# Side-chain replacements in a minibinder against Internalin

The target is Internalin from a Porticoccaceae bacterium.

Target sequence: MKLFTIGLTFLFLIGCERYQVTINERQIYAPEQLFTDYQIPDPGLNSCIKQAILDRSIKRAEGLRSINCSYAGISNLDGLKRFTGLTTINLANNNLTDIKALMFFGQLSRLDLSGNESVPCTDIEALRELLPSELVAPENCL

Starting minibinder: GFHLPPAFLPMVDDAIKGMSREERREVLEELQRILEAADRDPGISEAQRHRVRMALLWVKKELEEL

Backbone model:
């Protein structure tokens, strides 16, 4: 009984692939070409960005608008500048010390840096002057 | 009018990677003058002024670390 049902399901799946142009009133499948032209050395950031690209079907770097990379063991933001469309960044509870990469995001409207206890507070204050209502600062810089 | 595109600073960062310390200083100091002039221009939009100020923060931090 279950094997018979599974066999019928496979026939429909094979047919769907052949109908990517015609089986719905609109094409819902073309081969997905996710954005892969970036290098991020930090393993936690790399995994977070890769998952965000997959979850949102991002095909161009500027299409990634928002990331949530909290609790990811991130210490190095190299490569993040590739994603020039970011407006919302959650990096809470990581191991950041150098946040210069965040200064590339001239349209940044929300930034969470809470729980990053080793970021220089002078850098936090400089960002606060530019992001007054939408920066969540590390607790030791309040 | 003055317009700072989103990819501008990433492009500058890539371009200066191969430069000597002195060449990087010269580029960053010229960029600082340009951005400071843009920040004083009453004709740029608030969104552009915000981009200029974020870019200035980056330039000043880079110069500090040379």
């Amino acid at each position: 009984m279950k094997l018979f049902t599974i066999g019928l399901t496979f026939l429909f799946l094979i047919g769907c692939e052949r109908y990517q142009v015609t089986i719905n009133e609109r094409q819902i499948y073309a081969p997905e070409q996710l954005f892969t032209d970036y290098q991020i050395p930090d393993p936690g950031l790399n995994s977070c960005i890769k998952q965000a690209i997959l979850d949102r079907s991002i095909k161009r770097a500027e299409g990634l608008r928002s990331i949530n990379c909290s609790y990811a063991g991130i210490s190095n933001l190299d490569g993040l500048k590739r994603f020039t469309g970011l407006t919302t960044i959650n990096l809470a509870n990581n191991n950041l010390t150098d946040i210069k990469a965040l200064m590339f995001f001239g349209q940044l409207s929300r930034l969470d840096l809470s729980g990053n206890e080793s970021v220089p507070c002078t850098d936090i204050e400089a960002l606060r002057e530019l992001l007054p209502s939408e920066l969540v600062a590390p607790e030791n810089c309040l | 009018g003055f317009h700072l595109p989103p990819a501008f600073l990433p492009m500058v960062d890539d371009a200066i990677k191969g430069m000597s310390r002195e060449e990087r200083r010269e580029v960053l100091e010229e960029l600082q003058r340009i951005l400071e002039a843009a920040d004083r221009d009453p004709g740029i939009s608030e969104a552009q002024r915000h981009r200029v100020r974020m870019a200035l923060l980056w330039v000043k931090k880079e110069l500090e670390e040379l």

All structures and binding effects described here were computed rather than measured, so experiments could tell a different story.

## Design 1: P10I

Isoleucine replaced the binder's Pro10, a helix 1 residue resting against the target's Lys81 and Phe104. Predicted binding was greatly reduced, and the starting design remained the incumbent, the best so far.

Ile10 reached the same partners, but contacts changed on binder helix 3, where Met54 lost the target's Leu127. The larger, branched side chain may have altered how the helices sat.

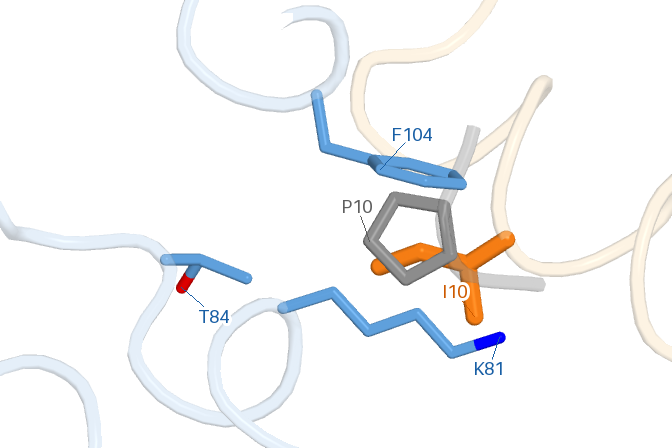
P10I near the target's Lys81, Thr84 and Phe104, with the old side chain in gray, the new one in orange and target residues in blue. The close-ups each come from a single predicted structure, whose polar contacts are dashed; a bond that most other predictions lack is treated as absent in the text.

## Design 2: L9V, P10S, D14E

All three replacements lay in binder helix 1. Leu9 had touched the target's Phe104, Pro10 had touched Phe104 and Lys81, and Asp14 had formed a salt bridge with that lysine. This design was far inferior by the score and was dropped.

No reliable binding position emerged. Less nonpolar cover for Phe104 was a possible cause, though the replacements could not be judged separately.

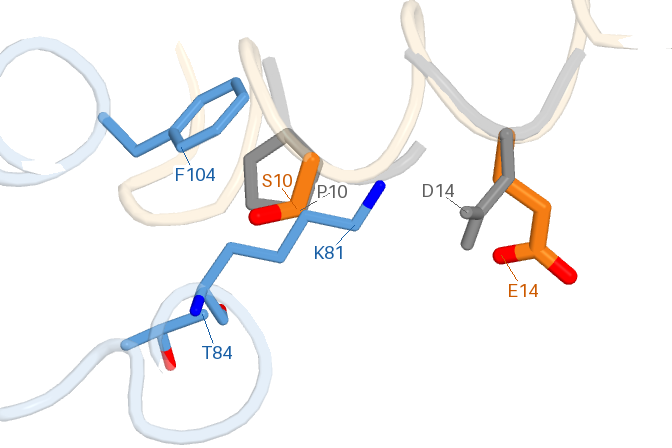
P10S and D14E laid onto the incumbent's pose, by the target's Lys81, Thr84 and Phe104.

## Design 3: I34V

The binder's Ile34, in helix 2 and without lasting target contact, was shortened to valine. Predicted binding was essentially unchanged, and the incumbent stayed.

Val34 also remained clear of the target, which probably explained why losing a methyl group mattered so little.

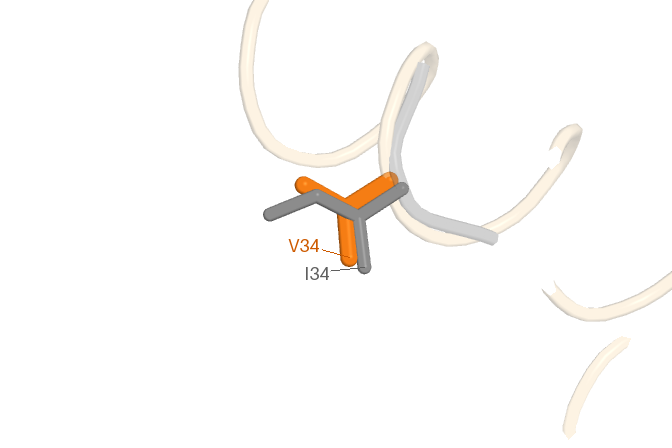
I34V, with no target residue near enough to draw.

## Design 4: P5F

Phenylalanine replaced Pro5, a binder loop residue that had no steady partner on the target. Predicted affinity rose, and this design became the incumbent.

Phe5 found no steady partner either, so contacts did not explain the gain. An effect on the loop's shape was conceivable.

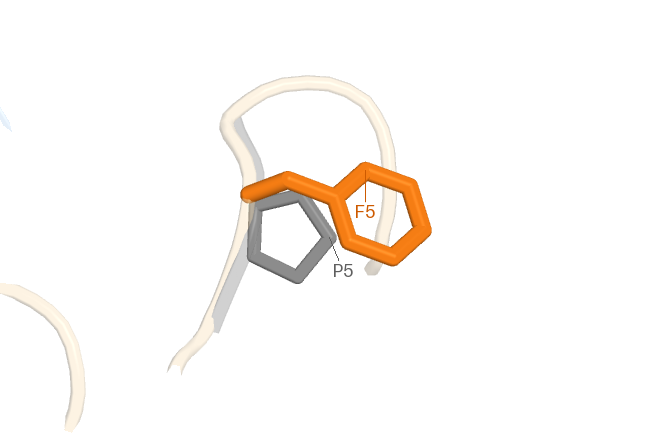
P5F, with no target residue within drawing range.

## Design 5: P6H, D13K, K61M

The binder's loop residue Pro6 had grazed the target's Thr84. Asp13, in helix 1, had paired with Lys81 and touched Phe104, while Lys61, in helix 3, had paired with Asp123 and lain against Lys100 and Met103. With all three replaced, the modelled interface deteriorated sharply, and the incumbent stood.

The complex could not be modelled with confidence. D13K would have set a positive charge beside the target's Lys81, and K61M removed the charge facing Asp123; either could have contributed.

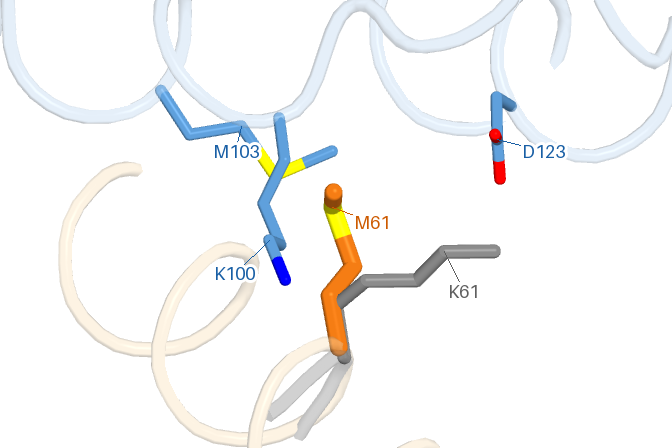
K61M laid onto the incumbent's pose, near the target's Lys100, Met103 and Asp123.

## Design 6: L57M

Methionine replaced Leu57 in binder helix 3, which nestled among the target's Met103, Ala126, Leu127 and Leu130. The modelled interaction got much weaker, so leucine was retained.

Met57 touched the same residues, leaving the loss unexplained by contacts. Branched leucine may have filled this nonpolar patch more snugly than flexible methionine.

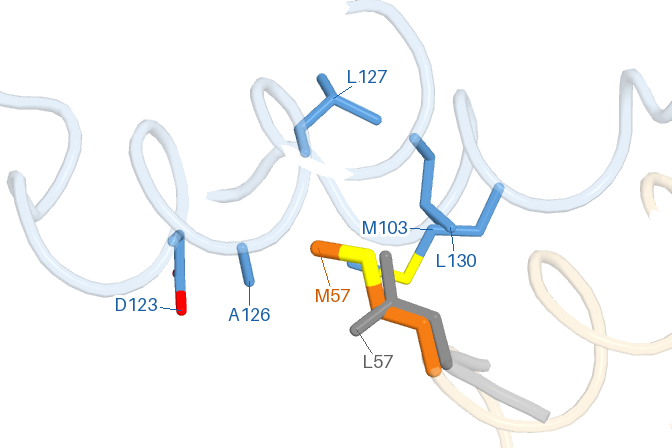
L57M among the target's Met103, Asp123, Ala126, Leu127 and Leu130.

## Design 7: L9F, K17E, E65Q

In binder helix 1, Leu9 had met the target's Phe104, and Lys17 had sat near the like-charged Lys81. In helix 3, Glu65 had formed a salt bridge with the target's Lys100. Predicted affinity fell steeply, and none of the replacements was kept.

The binder's placement became uncertain. Any electrostatic benefit from K17E may have been outweighed by crowding at position 9 or the lost charge at 65.

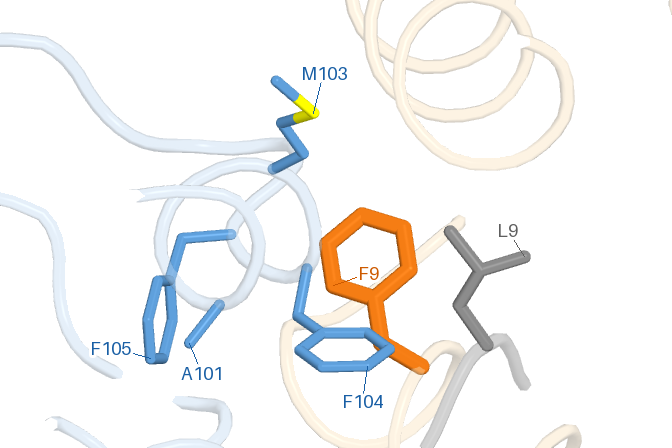
L9F laid onto the incumbent's pose, beside the target's Ala101, Met103, Phe104 and Phe105.

## Design 8: M54F

Phenylalanine replaced the binder's Met54, which extended from helix 3 to the target's Met103, Gly106, Leu127 and Leu130. The modelled interface improved, making this the new incumbent.

Phe54 kept Met103, Gly106 and Leu130 and added Phe105, Leu108 and Leu131, although both it and the binder's Leu57 lost Leu127. The broad ring probably filled the hydrophobic space between the target's helices and loops more completely.

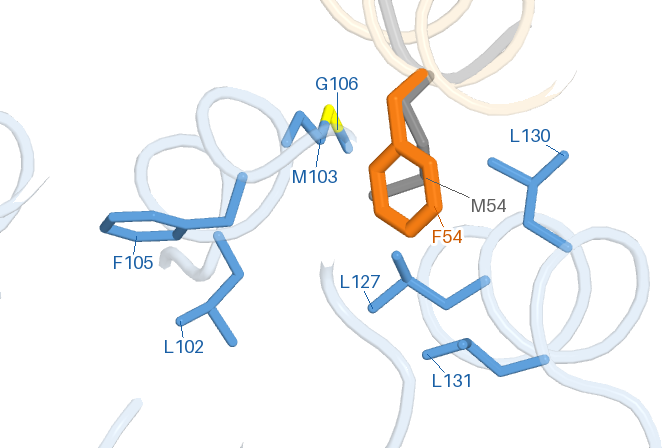
M54F with the target's Leu102, Met103, Phe105, Gly106, Leu127, Leu130 and Leu131.

## Design 9: P10W

The binder's Pro10, still against the target's Lys81 and Phe104, became tryptophan. By the score, the result was far inferior, and the incumbent held.

Trp10 kept both partners, while the binder's His50 switched a hydrogen bond from the backbone of the target's Gly106 to that of Leu108. As with isoleucine, extra bulk here may have disturbed the overall fit.

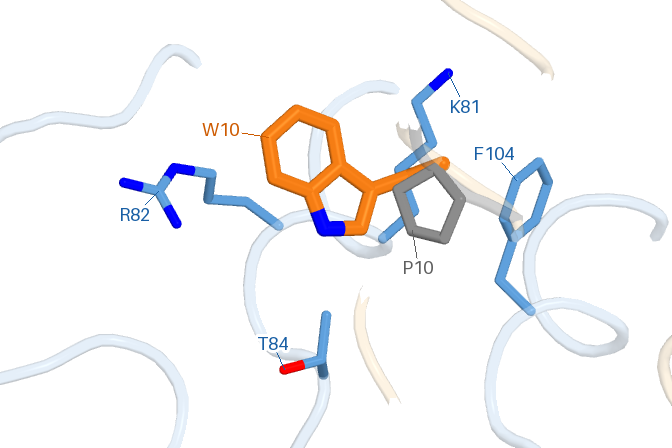
P10W near the target's Lys81, Arg82, Thr84 and Phe104, with the old binder laid onto the new pose.

## Design 10: E65R

Arginine reversed the charge of the binder's Glu65, a salt-bridge partner of the target's Lys100. Predicted binding was reduced, and glutamate stayed.

Arg65 formed a new salt bridge with the target's Asp98 but remained beside Lys100. The new pairing apparently did not make up for turning an attraction into a repulsion.

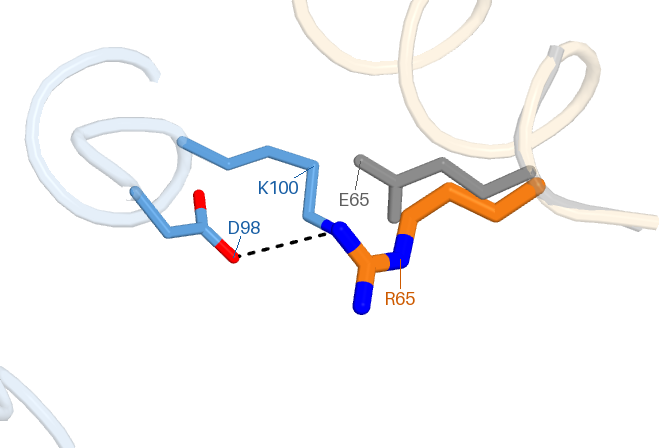
E65R by the target's Asp98 and Lys100, with the old binder laid onto the new pose.

## Design 11: E30R, H50F, F54M

The binder's Glu30, in helix 2, had no regular target contact. In helix 3, His50 had hydrogen-bonded to the backbone of the target's Gly106 and Leu130, and Phe54 had occupied the neighboring hydrophobic site. The modelled interaction became far weaker, and the design was discarded.

No dependable pose was found. F54M undid an earlier gain, and phenylalanine at 50 could not supply side-chain hydrogen bonds, but each replacement's share was unknown.

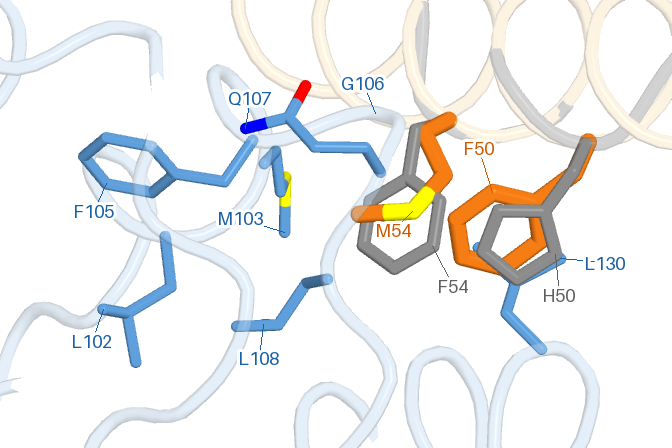
F54M and H50F laid onto the incumbent's pose, near the target's Met103, Gly106, Leu108 and Leu130.

## Design 12: G1Q, F2I, R51A

Gly1 and Phe2, in the binder's opening loop, had no steady hold on the target. Arg51, in helix 3, had touched the target's Gly106 and hydrogen-bonded to Gln107. Predicted binding was improved, and all three replacements entered the incumbent.

Gln1 and Ile2 stayed free, while Ala51 kept only the Gly106 contact. The binder's Pro6 settled against the target's Thr84, Leu57 regained Leu127, and His50 bonded to the backbone of Leu108 in place of Gly106. A smaller residue at 51 may have allowed closer seating, but no replacement was tested alone.

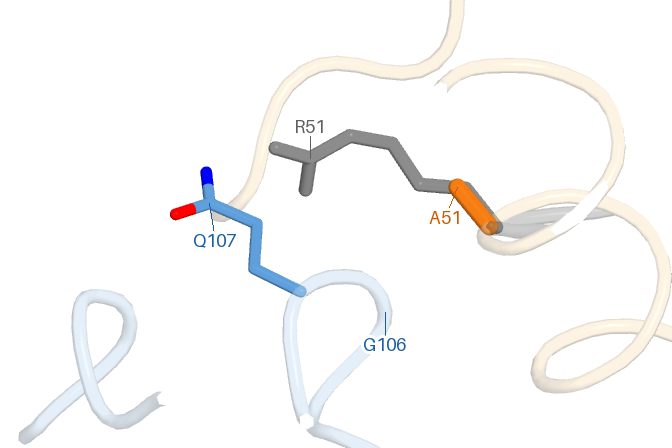
R51A beside the target's Gly106 and Gln107.

## Design 13: P10A

Alanine replaced the binder's Pro10, which bridged the target's Lys81 and Phe104. Predicted affinity fell, so proline was kept.

Ala10 reached Lys81 but no longer Phe104. Since larger residues had also lost ground, proline's compact ring seemed especially suited to this spot.

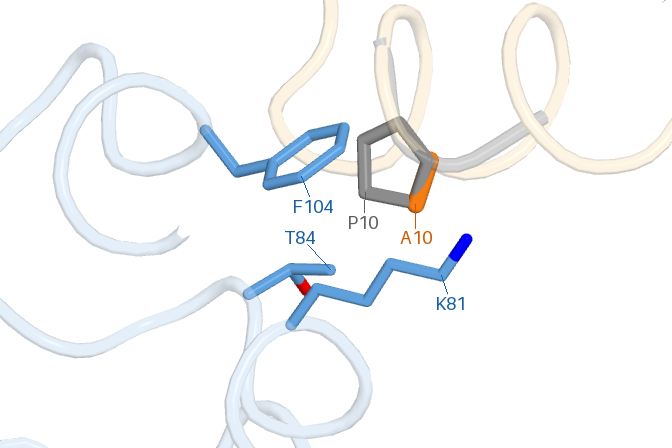
P10A near the target's Lys81, Thr84 and Phe104.

## Design 14: D13L, W58L, E65W

The binder's Asp13 and Glu65 had formed salt bridges with the target's Lys81 and Lys100, respectively. Trp58, in binder helix 3, had lain across Lys100, Met103 and Phe104. The modelled interface deteriorated badly, leaving the incumbent in place.

The model gave no trustworthy arrangement. Removing both acids and a broad aromatic surface together was probably too costly.

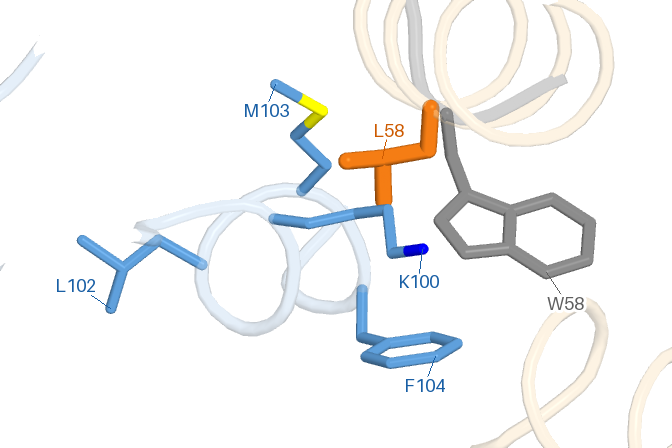
W58L laid onto the incumbent's pose, by the target's Lys100, Leu102, Met103 and Phe104.

## Design 15: D13V

Valine alone replaced the binder's Asp13, the partner of the target's Lys81 and Phe104. Predicted binding dropped heavily, and aspartate was retained.

Val13 still touched Phe104, but the binder shifted, and its Pro10, Asp14 and Lys17 all lost Lys81. The Asp13 salt bridge therefore appeared to anchor helix 1, consistent with the losses in designs 5 and 14.

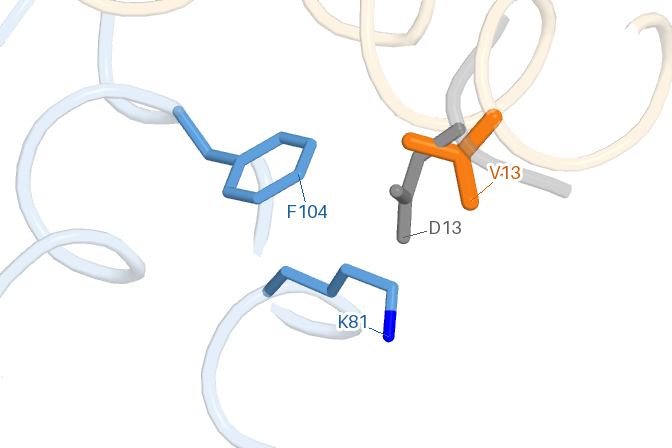
D13V with the target's Lys81 and Phe104.

## Design 16: F54E

Glutamate replaced the binder's Phe54, which was surrounded by the target's Met103, Phe105, Gly106, Leu108, Leu130 and Leu131. This design proved far inferior by the score and was set aside.

Its binding position was unresolved. Burying a carboxylate among nonpolar groups would cost it its hydration, a likely penalty on top of losing the ring.

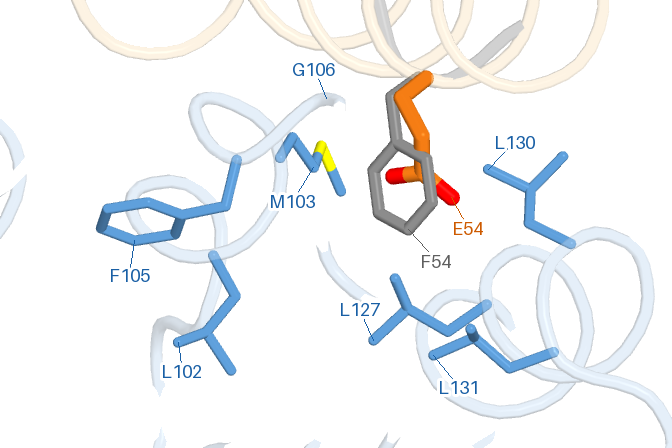
F54E laid onto the incumbent's pose, among the target's Met103, Phe105, Gly106, Leu130 and Leu131.

## Design 17: P6V

Valine replaced the binder's Pro6, which leaned on the target's Thr84. The modelled interaction got weaker, and the incumbent was kept.

Val6 made no lasting target contact. Proline's rigidity may have held the loop within reach of Thr84.

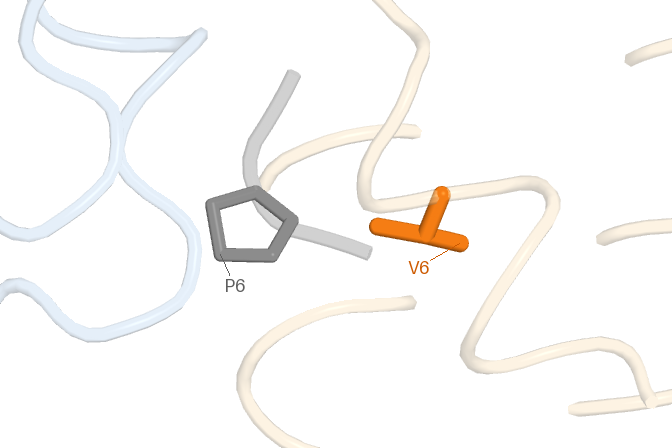
P6V with the old binder laid onto the new pose and no target residue near enough to draw.

## Design 18: L57G

Glycine replaced the binder's Leu57, which lay against the target's Met103, Ala126, Leu127 and Leu130. Predicted affinity plunged, and the replacement was rejected.

The binder could not be placed reliably. Glycine probably left the patch uncovered and may also have loosened helix 3.

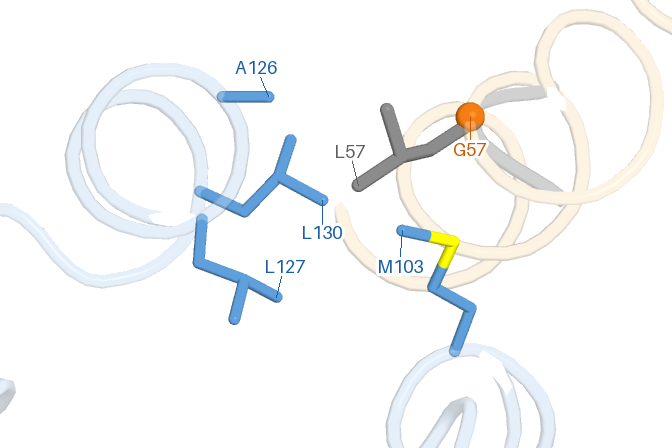
L57G laid onto the incumbent's pose, near the target's Met103, Ala126, Leu127 and Leu130.

## The best design and what the target favors

Design 12 was the best overall, carrying G1Q, F2I, P5F, R51A and M54F. Its modelled interface was confident, and its predicted binding was far better than the start's.

Final minibinder: QIHLFPAFLPMVDDAIKGMSREERREVLEELQRILEAADRDPGISEAQRHAVRFALLWVKKELEEL

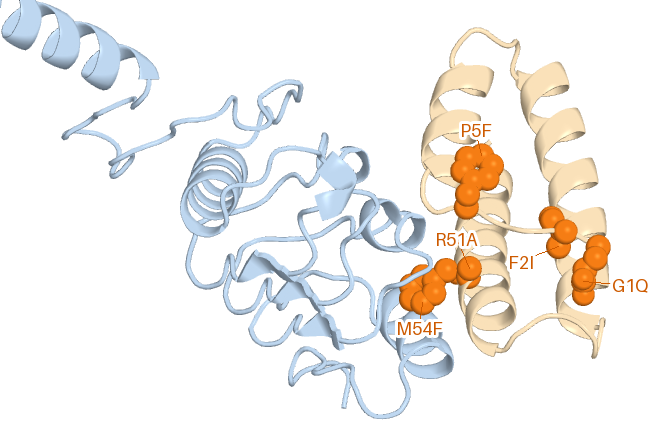
The final complex, with the target in pale blue, the binder in pale orange and side chains that differ from the start as orange spheres.

The predictions favored a hydrophobic center on binder helix 3: an aromatic ring at 54 reaching the target's Phe105, Leu108 and Leu131, and leucine at 57 against Met103, Ala126, Leu127 and Leu130. Trp58 and Leu9 covered the target's Phe104, though neither was replaced alone. Proline was preferred at binder positions 6 and 10, and alanine was accommodated at 51.

Around this center, the predictions favored complementary charges, most clearly the binder's Asp13 facing the target's Lys81 and Glu65 facing Lys100. The binder's Asp14 and Glu62 paired with those same lysines, Lys61 paired with the target's Asp123, and His50 hydrogen-bonded to the backbone of Leu108.

The changes to avoid, by these predictions, were removing the acid at 13, reversing the charge at 65, putting an acid at 54, adding bulk at 10, and exchanging Leu57 for glycine or even the similarly sized methionine.